# Shaping a minibinder against carbon monoxide dehydrogenase

The starting design is a 73-residue, three-helix minibinder set against the medium chain of a bacterial carbon monoxide dehydrogenase.

Starting design: SSRSYLLWLAYGGADSEIDNEDDYEELMRAVDDLHNDLKDADSLSDEELLEILKKAWKAFEEIYEKNERKRRR

Target: MVTITTVETLQEAAANGGQGTAFLGGGTLLMRGVNYGDQDVSHIVRLRQPQCLAGVSLEGERVRLGACATMATILRSTDVAFLHAVARAVGGPAIRNMATVGGNVYAPHPYGDLAVALLALDAKLRMSDGSEMELERLLATRDTETRLIESVSAVRPSGDDFRFLKVTRVKPRGASVLSIAAWLPRRAGRISGARIAFGAMAPTPVRAPTVEAALEGASLDQNGIDRALQSVANDLNPPDDSLASGWYRMEVAPVHLKRLLLGQGTR

Here is the predicted structure of the unmutated complex.
Amino acid sequence: MVTITTVETLQEAAANGGQGTAFLGGGTLLMRGVNYGDQDVSHIVRLRQPQCLAGVSLEGERVRLGACATMATILRSTDVAFLHAVARAVGGPAIRNMATVGGNVYAPHPYGDLAVALLALDAKLRMSDGSEMELERLLATRDTETRLIESVSAVRPSGDDFRFLKVTRVKPRGASVLSIAAWLPRRAGRISGARIAFGAMAPTPVRAPTVEAALEGASLDQNGIDRALQSVANDLNPPDDSLASGWYRMEVAPVHLKRLLLGQGTR
Amino acid sequence: SSRSYLLWLAYGGADSEIDNEDDYEELMRAVDDLHNDLKDADSLSDEELLEILKKAWKAFEEIYEKNERKRRR
Repeated sequence: MVTITTVETLQEAAANGGQGTAFLGGGTLLMRGVNYGDQDVSHIVRLRQPQCLAGVSLEGERVRLGACATMATILRSTDVAFLHAVARAVGGPAIRNMATVGGNVYAPHPYGDLAVALLALDAKLRMSDGSEMELERLLATRDTETRLIESVSAVRPSGDDFRFLKVTRVKPRGASVLSIAAWLPRRAGRISGARIAFGAMAPTPVRAPTVEAALEGASLDQNGIDRALQSVANDLNPPDDSLASGWYRMEVAPVHLKRLLLGQGTR
Repeated sequence: SSRSYLLWLAYGGADSEIDNEDDYEELMRAVDDLHNDLKDADSLSDEELLEILKKAWKAFEEIYEKNERKRRR
């Protein structure tokens, strides 16, 4: 028998967590507190008014996405147009009407492509208890985290500094064989402070610190990126699954990173 | 289980287990129906919400089972 508890605040929702509990915000379940592959859901906790957490807004040089904002909400906002390609890559229209920012951060392998993009964009989380933490830290500890995400802030990239690429086995839909997000700020024509994140190349979305270091001071051309392409394997540990072997994922990762960094089909 | 896959739909996952195109389109219609049923979620009682979720789960299970039978042929 499934039971529902309705709460008024995200902090109350977090306090009602536990084994067999799923969280519902907006039209979708927030992914927290259970291993859905191994357990039946017996208890649903919902926010009465999730619309308070569904906003998209500017915060100076950053944007803020509410945890209950959907992919469709992202697609309707010109303030986050740089995320539109990412949001369109999440399922089809029906899924995007329901899939949330918070849900995507907790999505299991090989899902979570918005989280990949946010990780590249230096995302920070506001948690249900009012504290802040790095998205990268949450991804590493999400199996034990008891707080819920209220909102995510991320960098507003300039020009074409942000890039995203998703590889699927079946187009136009399907889970990622891999995805890559890159934030490539430049100073005097050379990369300064790049962030590179990969999806489906580890148990969770991860940054590629060896690739990032190899890009520092590099020009965005074939000669400038060669060291970064050669270092991809140092940062990644791709799983095997029904979509692709880890071996295949690793073999194609430098090829797709090259495509992304050289802007194939964009400029 | 089929319930686990149904929950993954709500997180923006693609259901890679649905490989028949007609079944996939039917699943997407069922997701749209759930979205429409939840438009006024803040005014729903817990009982009304649970009935909406049960209806969606039943529809998802029927579609999944139909696709599984086609895969086994």

All structures and outcomes here are computed predictions, plausible but untested by experiment.

Target residues are labelled as such; all others are the binder's. Helix 1 rests L7 on target V41 and A10 on target L29. Helix 2 meets target R173 through E21 and Y24, then covers target A94, I95 and M98 with M28, V31, L34 and H35. Helix 3 lies over target V2, I4 and L24, with D46 salt-bridged to target R46.

Each candidate mutates the working design, meaning the best so far.

## 1. A10G+Y11S+V31A

Q: A10 touches target L29, Y11 grazes target A99 and N104, and V31 covers target A94 and I95. Does A10G+Y11S+V31A retain, exceed or fall short of the starting design's binding?

A: It is predicted to fall short. The binder shifts, G10 leaves target L29, and A31 keeps only target A94. Shrinking these side chains together may cost more packing than the new position recovers.

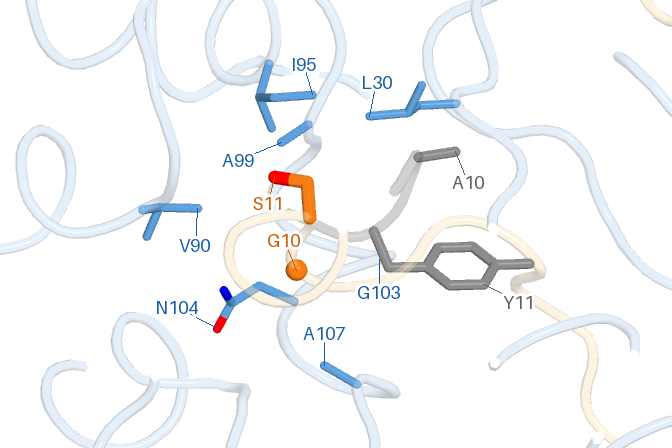
Y11S and A10G near target A99, G103 and N104, with old side chains gray, new ones orange and target residues blue. Here and below, any dashes link polar atoms that lie close in one sampled model; some don't hold up in repeat predictions, and the text doesn't count them.

## 2. E21L+D42Q+D46E

Q: E21 and D46 form salt bridges with target R173 and R46 respectively, while D42 brushes target R48. How does E21L+D42Q+D46E affect the bound state?

A: Its modelled stability is about the same, so the starting design stays. The pose shifts and the salt bridges disappear, but Q42 reaches target P50 and E46 adds a hydrogen bond to the backbone of target T6, perhaps compensating.

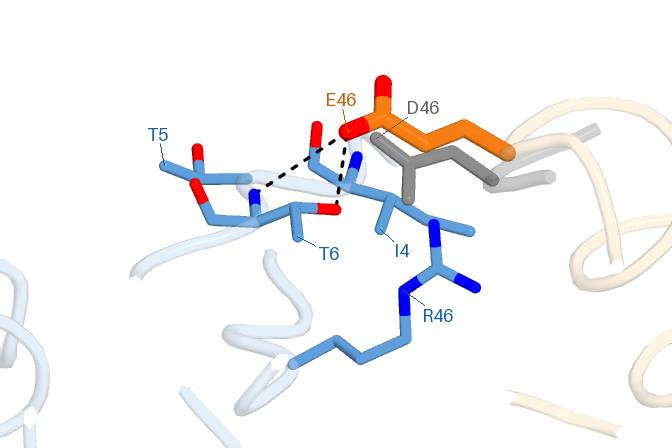
D46E beside target I4, T6 and R46.

## 3. S2A+Y5F+Y24F

Q: S2 and Y5 have no lasting target contact, and Y24 lies against target R173. How would you describe the impact of S2A+Y5F+Y24F on binding?

A: Positive, by prediction, and this becomes the working design. F24 keeps target R173, suggesting the hydroxyl is dispensable, while A2 and F5 stay off the interface. In a shifted pose, L9 meets target M98, S4 hydrogen-bonds to target Q39, and Y11's backbone bonds to target N104. Reseating may explain the gain, but no single mutation can be credited.

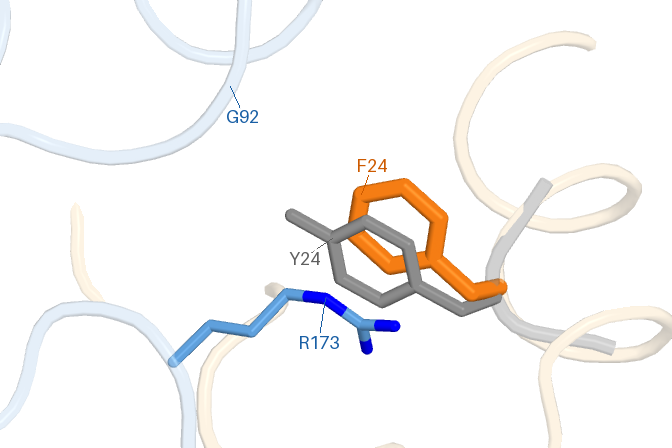
Y24F beside target G92 and R173.

## 4. S4R+L7F+D33E

Q: S4 bonds to the backbone of target Q39, L7 touches target A22 and V41, and D33 has no steady partner. Does S4R+L7F+D33E compromise binding?

A: No, predicted binding is about level, though the mutations are not kept. R4 loses the hydrogen bond, and F7 lies instead on target P108 and Y111, apparently an even trade.

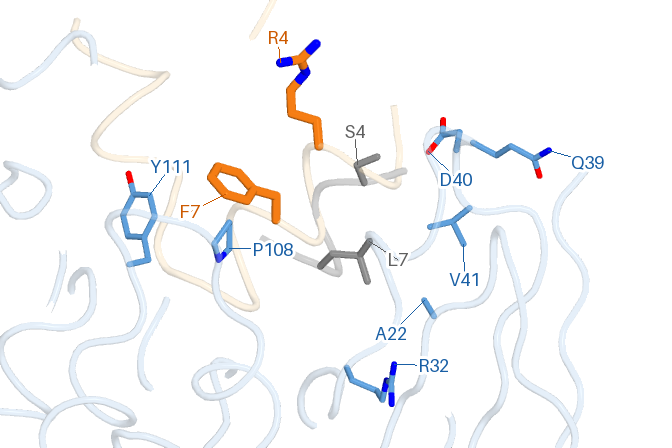
L7F and S4R with target Q39, V41, P108 and Y111.

## 5. Y11W+S16F+D42Y

Q: Y11 lies on target A107, P108 and Y111, S16 hydrogen-bonds to target Y111 and R173, and D42's backbone bonds to target R48. What does Y11W+S16F+D42Y do to binding strength?

A: Predicted strength drops sharply, and no reliable pose emerges. Larger rings may crowd the interface, and F16 lacks serine's hydrogen-bonding hydroxyl.

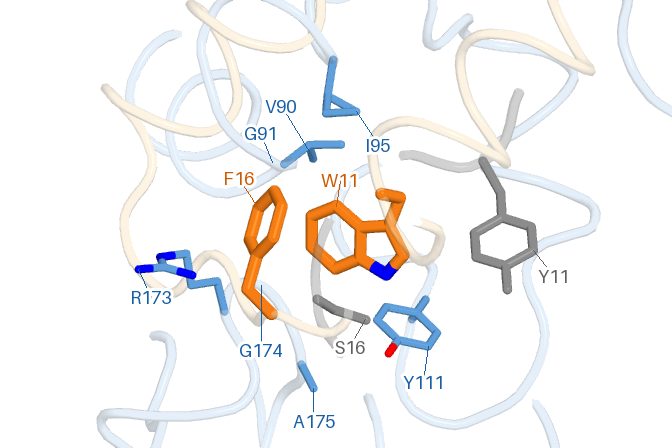
Y11W and S16F laid onto the earlier pose, near target I95, Y111 and R173.

## 6. L7A+A10G+Y11S

Q: L7 touches target A22 and V41, A10 target L29, and Y11 target A107, P108 and Y111. Does binding get worse or better with L7A+A10G+Y11S?

A: Neither, the prediction suggests, so the working design stands. Packing thins, but G10 and S11 keep backbone hydrogen bonds to target T100 and N104, which need no large side chain. W8 also reaches target P108, possibly offsetting the loss.

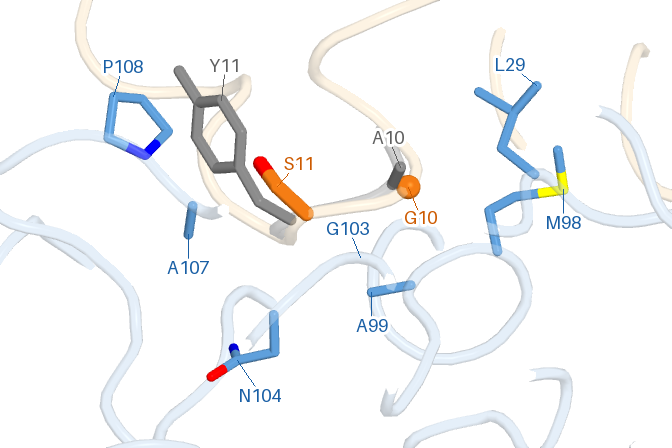
Y11S and A10G near target L29, N104 and A107.

## 7. D15F+M28I+V31L

Q: D15 hydrogen-bonds to the backbone of target G92, while M28 and V31 cover target A94 and I95. Does D15F+M28I+V31L match, exceed or fall short of the working design's binding?

A: It is predicted to fall far short, with no dependable placement. Phenylalanine cannot make aspartate's hydrogen bond, and the reshaped helix 2 side chains may fit poorly against the target helix.

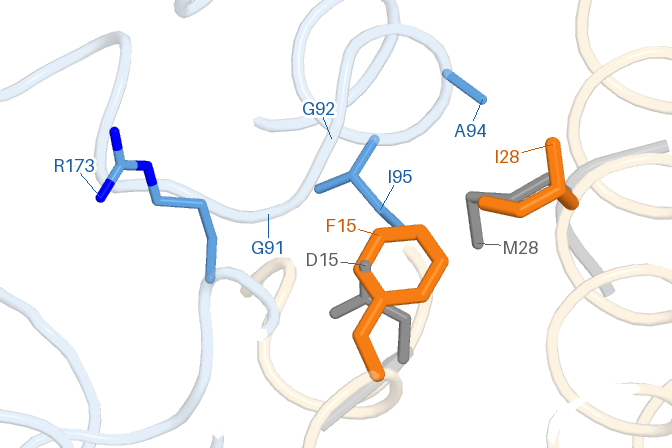
D15F and M28I near target G92, A94 and I95.

## 8. L9Y+S16I+L34V

Q: L9 and L34 share target M98, and S16 bonds to target Y111. How would you characterise the impact of L9Y+S16I+L34V on the bound state?

A: The modelled complex is strongly destabilised and its geometry uncertain. Disturbed hydrophobic packing around the target methionine could be responsible, as could losing the S16 hydroxyl.

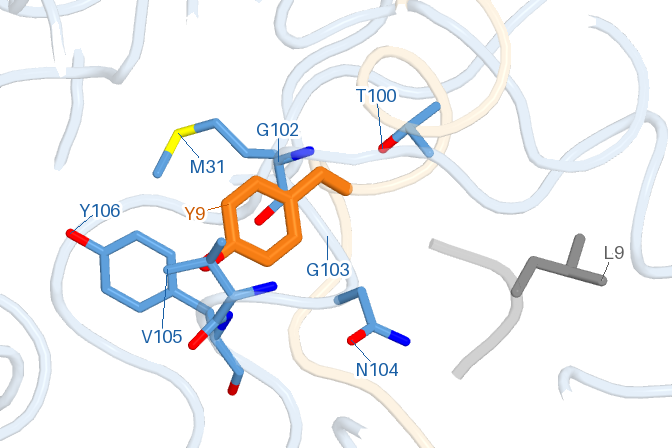
L9Y laid onto the earlier pose, near target M31, T100 and N104.

## 9. L7Q+G13S+V31A

Q: L7 rests on target A22 and V41, G13 skims target Y111, and V31 covers target A94 and I95. What impact does L7Q+G13S+V31A have on binding?

A: A positive one is predicted, making this the working design. Q7 hydrogen-bonds to the backbone of target G37, S13 settles against target Y111, and A31 retains target A94. W8 gains target P108 and Y111, although R3 and S4 lose earlier contacts. A closer fit to these target loops probably helps, but the mutations' shares cannot be separated.

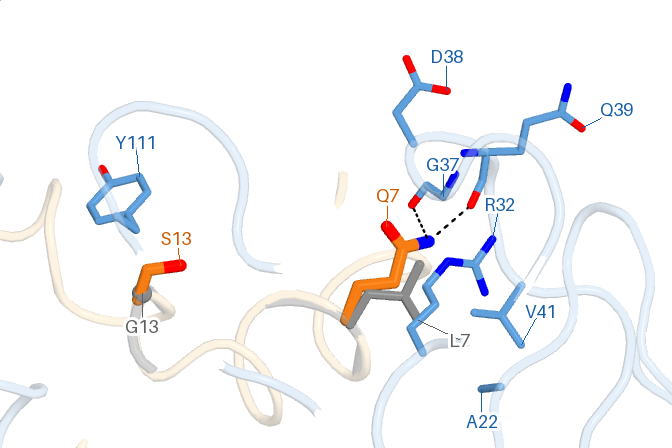
L7Q and G13S with target G37, V41 and Y111.

## 10. S4D+L9I+S16G

Q: S4 now lacks a steady partner, L9 touches target M98, and S16 bonds to target Y111. Does S4D+L9I+S16G compromise binding?

A: Yes, predicted binding suffers. D4 stays free and I9 keeps target M98, but G16 loses target Y111, and W8 leaves target P108 and Y111. Glycine may loosen the loop as well as removing its hydroxyl.

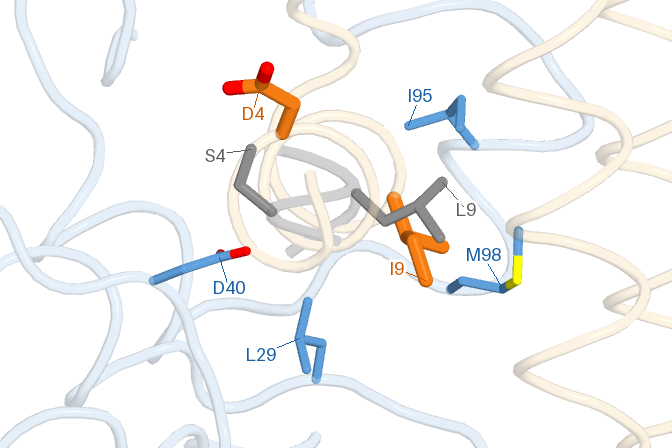
L9I and S4D with target L29, D40 and M98.

## 11. E17D+K39N+L44F

Q: E17 grazes target Y111, K39 has no lasting contact, and L44's backbone bonds to target R46. How does E17D+K39N+L44F change binding strength?

A: Computed strength decreases. F44 keeps the backbone bond, D17 and N39 make no steady contact, and E21 even gains a salt bridge to target K171. The contacts do not explain the decline.

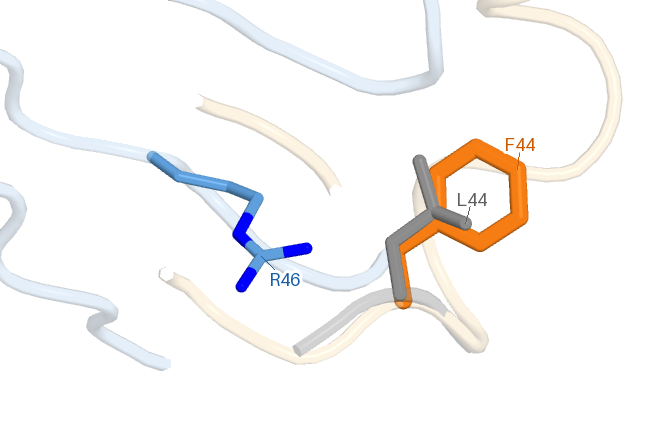
L44F beside target R46.

## 12. G12V+H35Q+D46A

Q: G12 lightly touches target V90, G91, I95 and A99, H35 lies on target N97 and M98, and D46 pairs with target R46. Is binding worse or better with G12V+H35Q+D46A?

A: Far worse, by prediction, with no convincing pose. Valine may not fit where glycine sits, and glutamine may not replace histidine's packing. Alanine cannot form the salt bridge, though candidate 2 tolerates its loss.

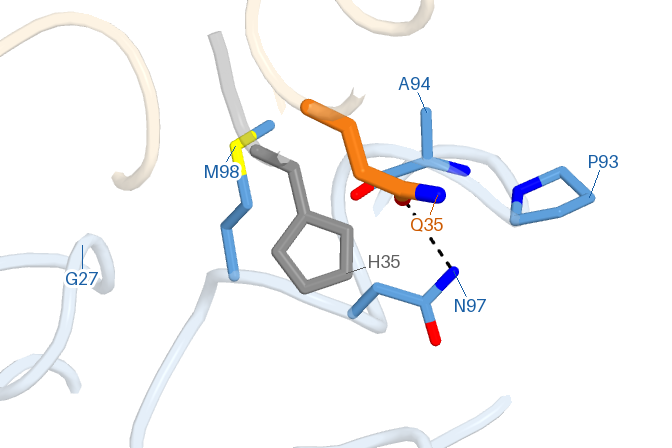
H35Q near target A94, N97 and M98.

## 13. W8L+L50M+L53I

Q: W8 covers target P108 and Y111, L50 touches target V2, and L53 brushes target I44. Does W8L+L50M+L53I retain, exceed or fall short of the working design's binding?

A: Modelled binding falls far short, and the binder cannot be placed reliably. Leucine may be a poor substitute for tryptophan's broad face against proline and tyrosine rings; the helix 3 mutations could also contribute.

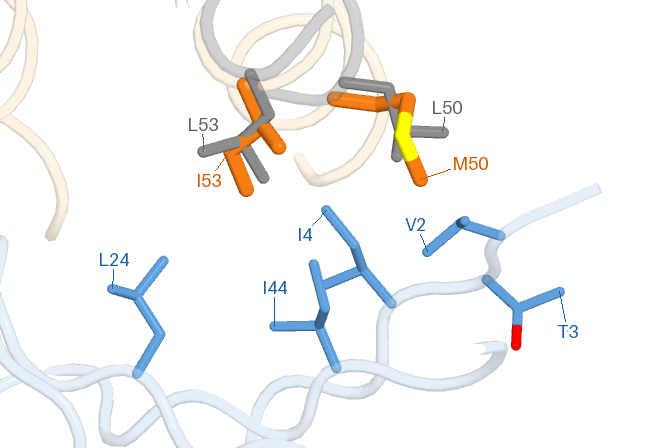
L50M and L53I near target V2, I4 and I44.

## 14. L6W+F24G+D46Y

Q: L6 touches target L29, F24 target R173, and D46 target I4 and R46. What does L6W+F24G+D46Y do to the bound state?

A: It is greatly destabilised in the prediction, leaving no trustworthy pose. Glycine removes the ring against the arginine and tends to weaken helices, while W6 and Y46 may be too bulky.

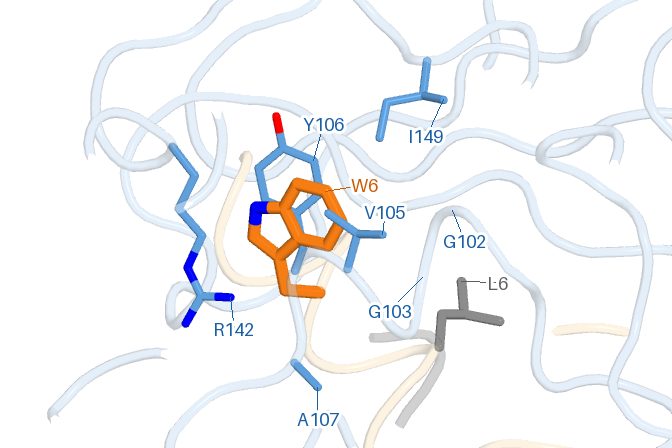
L6W laid onto the earlier pose, near target G103, Y106 and A107.

## 15. A10G+Y11S+D15A

Q: A10 touches target L29, Y11 spans target Y106 to P108, and D15 contacts target G91, G92 and I95. How would you describe the effect of A10G+Y11S+D15A on binding?

A: Negative, as modelled. G10 keeps only its backbone bond to target T100, S11 only target A107, and A15 only target G91. Unlike in candidate 6, the bond to target N104 disappears and W8 loses its packing, which may explain the difference.

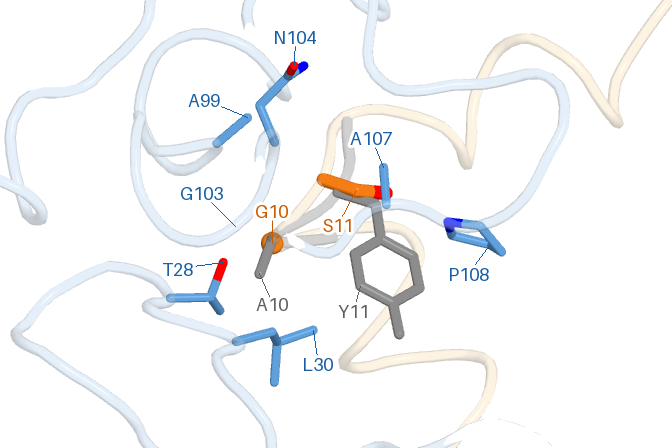
Y11S and A10G near target N104, A107 and P108.

## 16. F24Y+M28Q+N67D

Q: F24 lies against target R173, M28 covers target G92, A94 and I95, and N67 is off the interface. Does F24Y+M28Q+N67D compromise binding?

A: No, binding is expected to hold about level, and the working design stays. Y24 keeps target R173 and D67 remains free. Q28 loses target I95 but hydrogen-bonds to the backbone of target A94, plausibly a fair exchange.

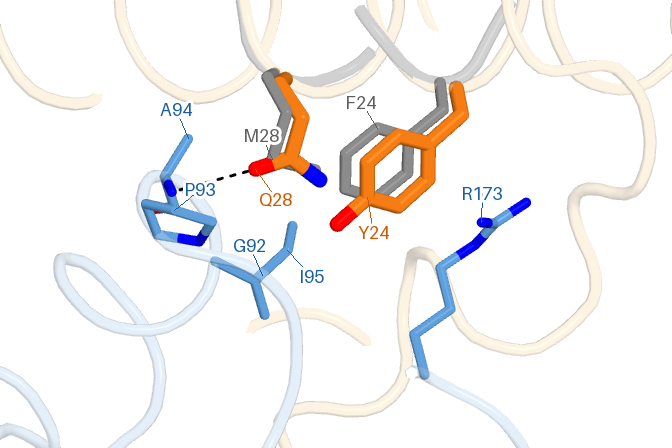
M28Q and F24Y near target A94, I95 and R173.

## 17. M28L+A31W+L53M

Q: M28 and A31 sit against target A94, and L53 grazes target I44. What is the impact of M28L+A31W+L53M on binding strength?

A: Predicted strength falls steeply, with no credible pose. Tryptophan probably overfills a space that accepts alanine or valine, though branched L28 may also fit badly.

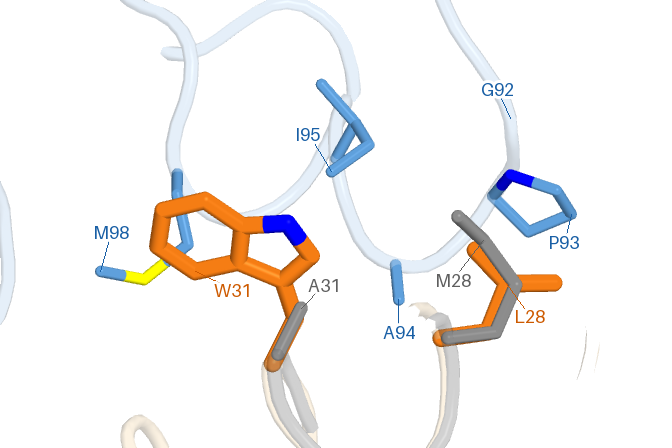
A31W and M28L laid onto the earlier pose, near target A94, I95 and M98.

## What this target wants

The best design overall is candidate 9, carrying S2A+Y5F+Y24F and L7Q+G13S+V31A. It is predicted to bind better than the start, with a confidently modelled interface.

Final design: SARSFLQWLAYGSADSEIDNEDDFEELMRAADDLHNDLKDADSLSDEELLEILKKAWKAFEEIYEKNERKRRR

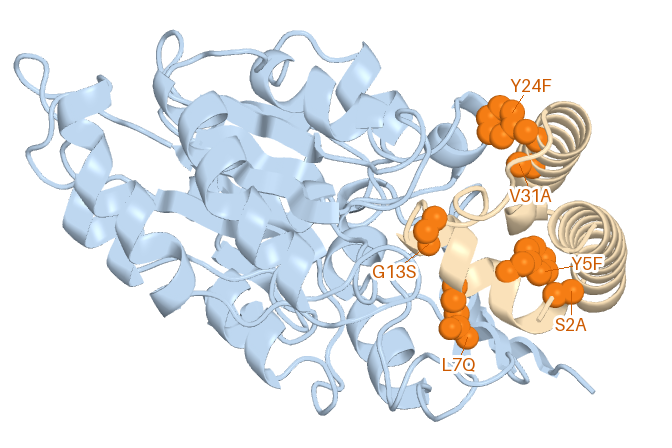
The final complex, with the target pale blue, the binder pale orange and side chains that differ from the start as orange spheres.

Because the mutations come in groups, preferences at single positions are inferences. Along helix 1 and its loop, the predictions favor aromatic W8 and Y11 around target P108, aliphatic L6 and L9 on target L29 and M98, and small polar S13 and S16 at target Y111. Q7 and D15 supply hydrogen bonds to the target's backbone.

On helix 2, they favor a ring at 24 against target R173, unbranched methionine or glutamine at 28, a small residue at 31, and L34 and H35 over target M98. Helix 3 offers hydrophobic L49, L50 and W57 to the patch around target V2 and I4, with an acidic residue at 46.

The predictions disfavor combinations that put bulk at 6, 12, 15, 16 or 31, remove the ring at 8 or 24, or strip the hydrogen-bonding groups from D15 and S16.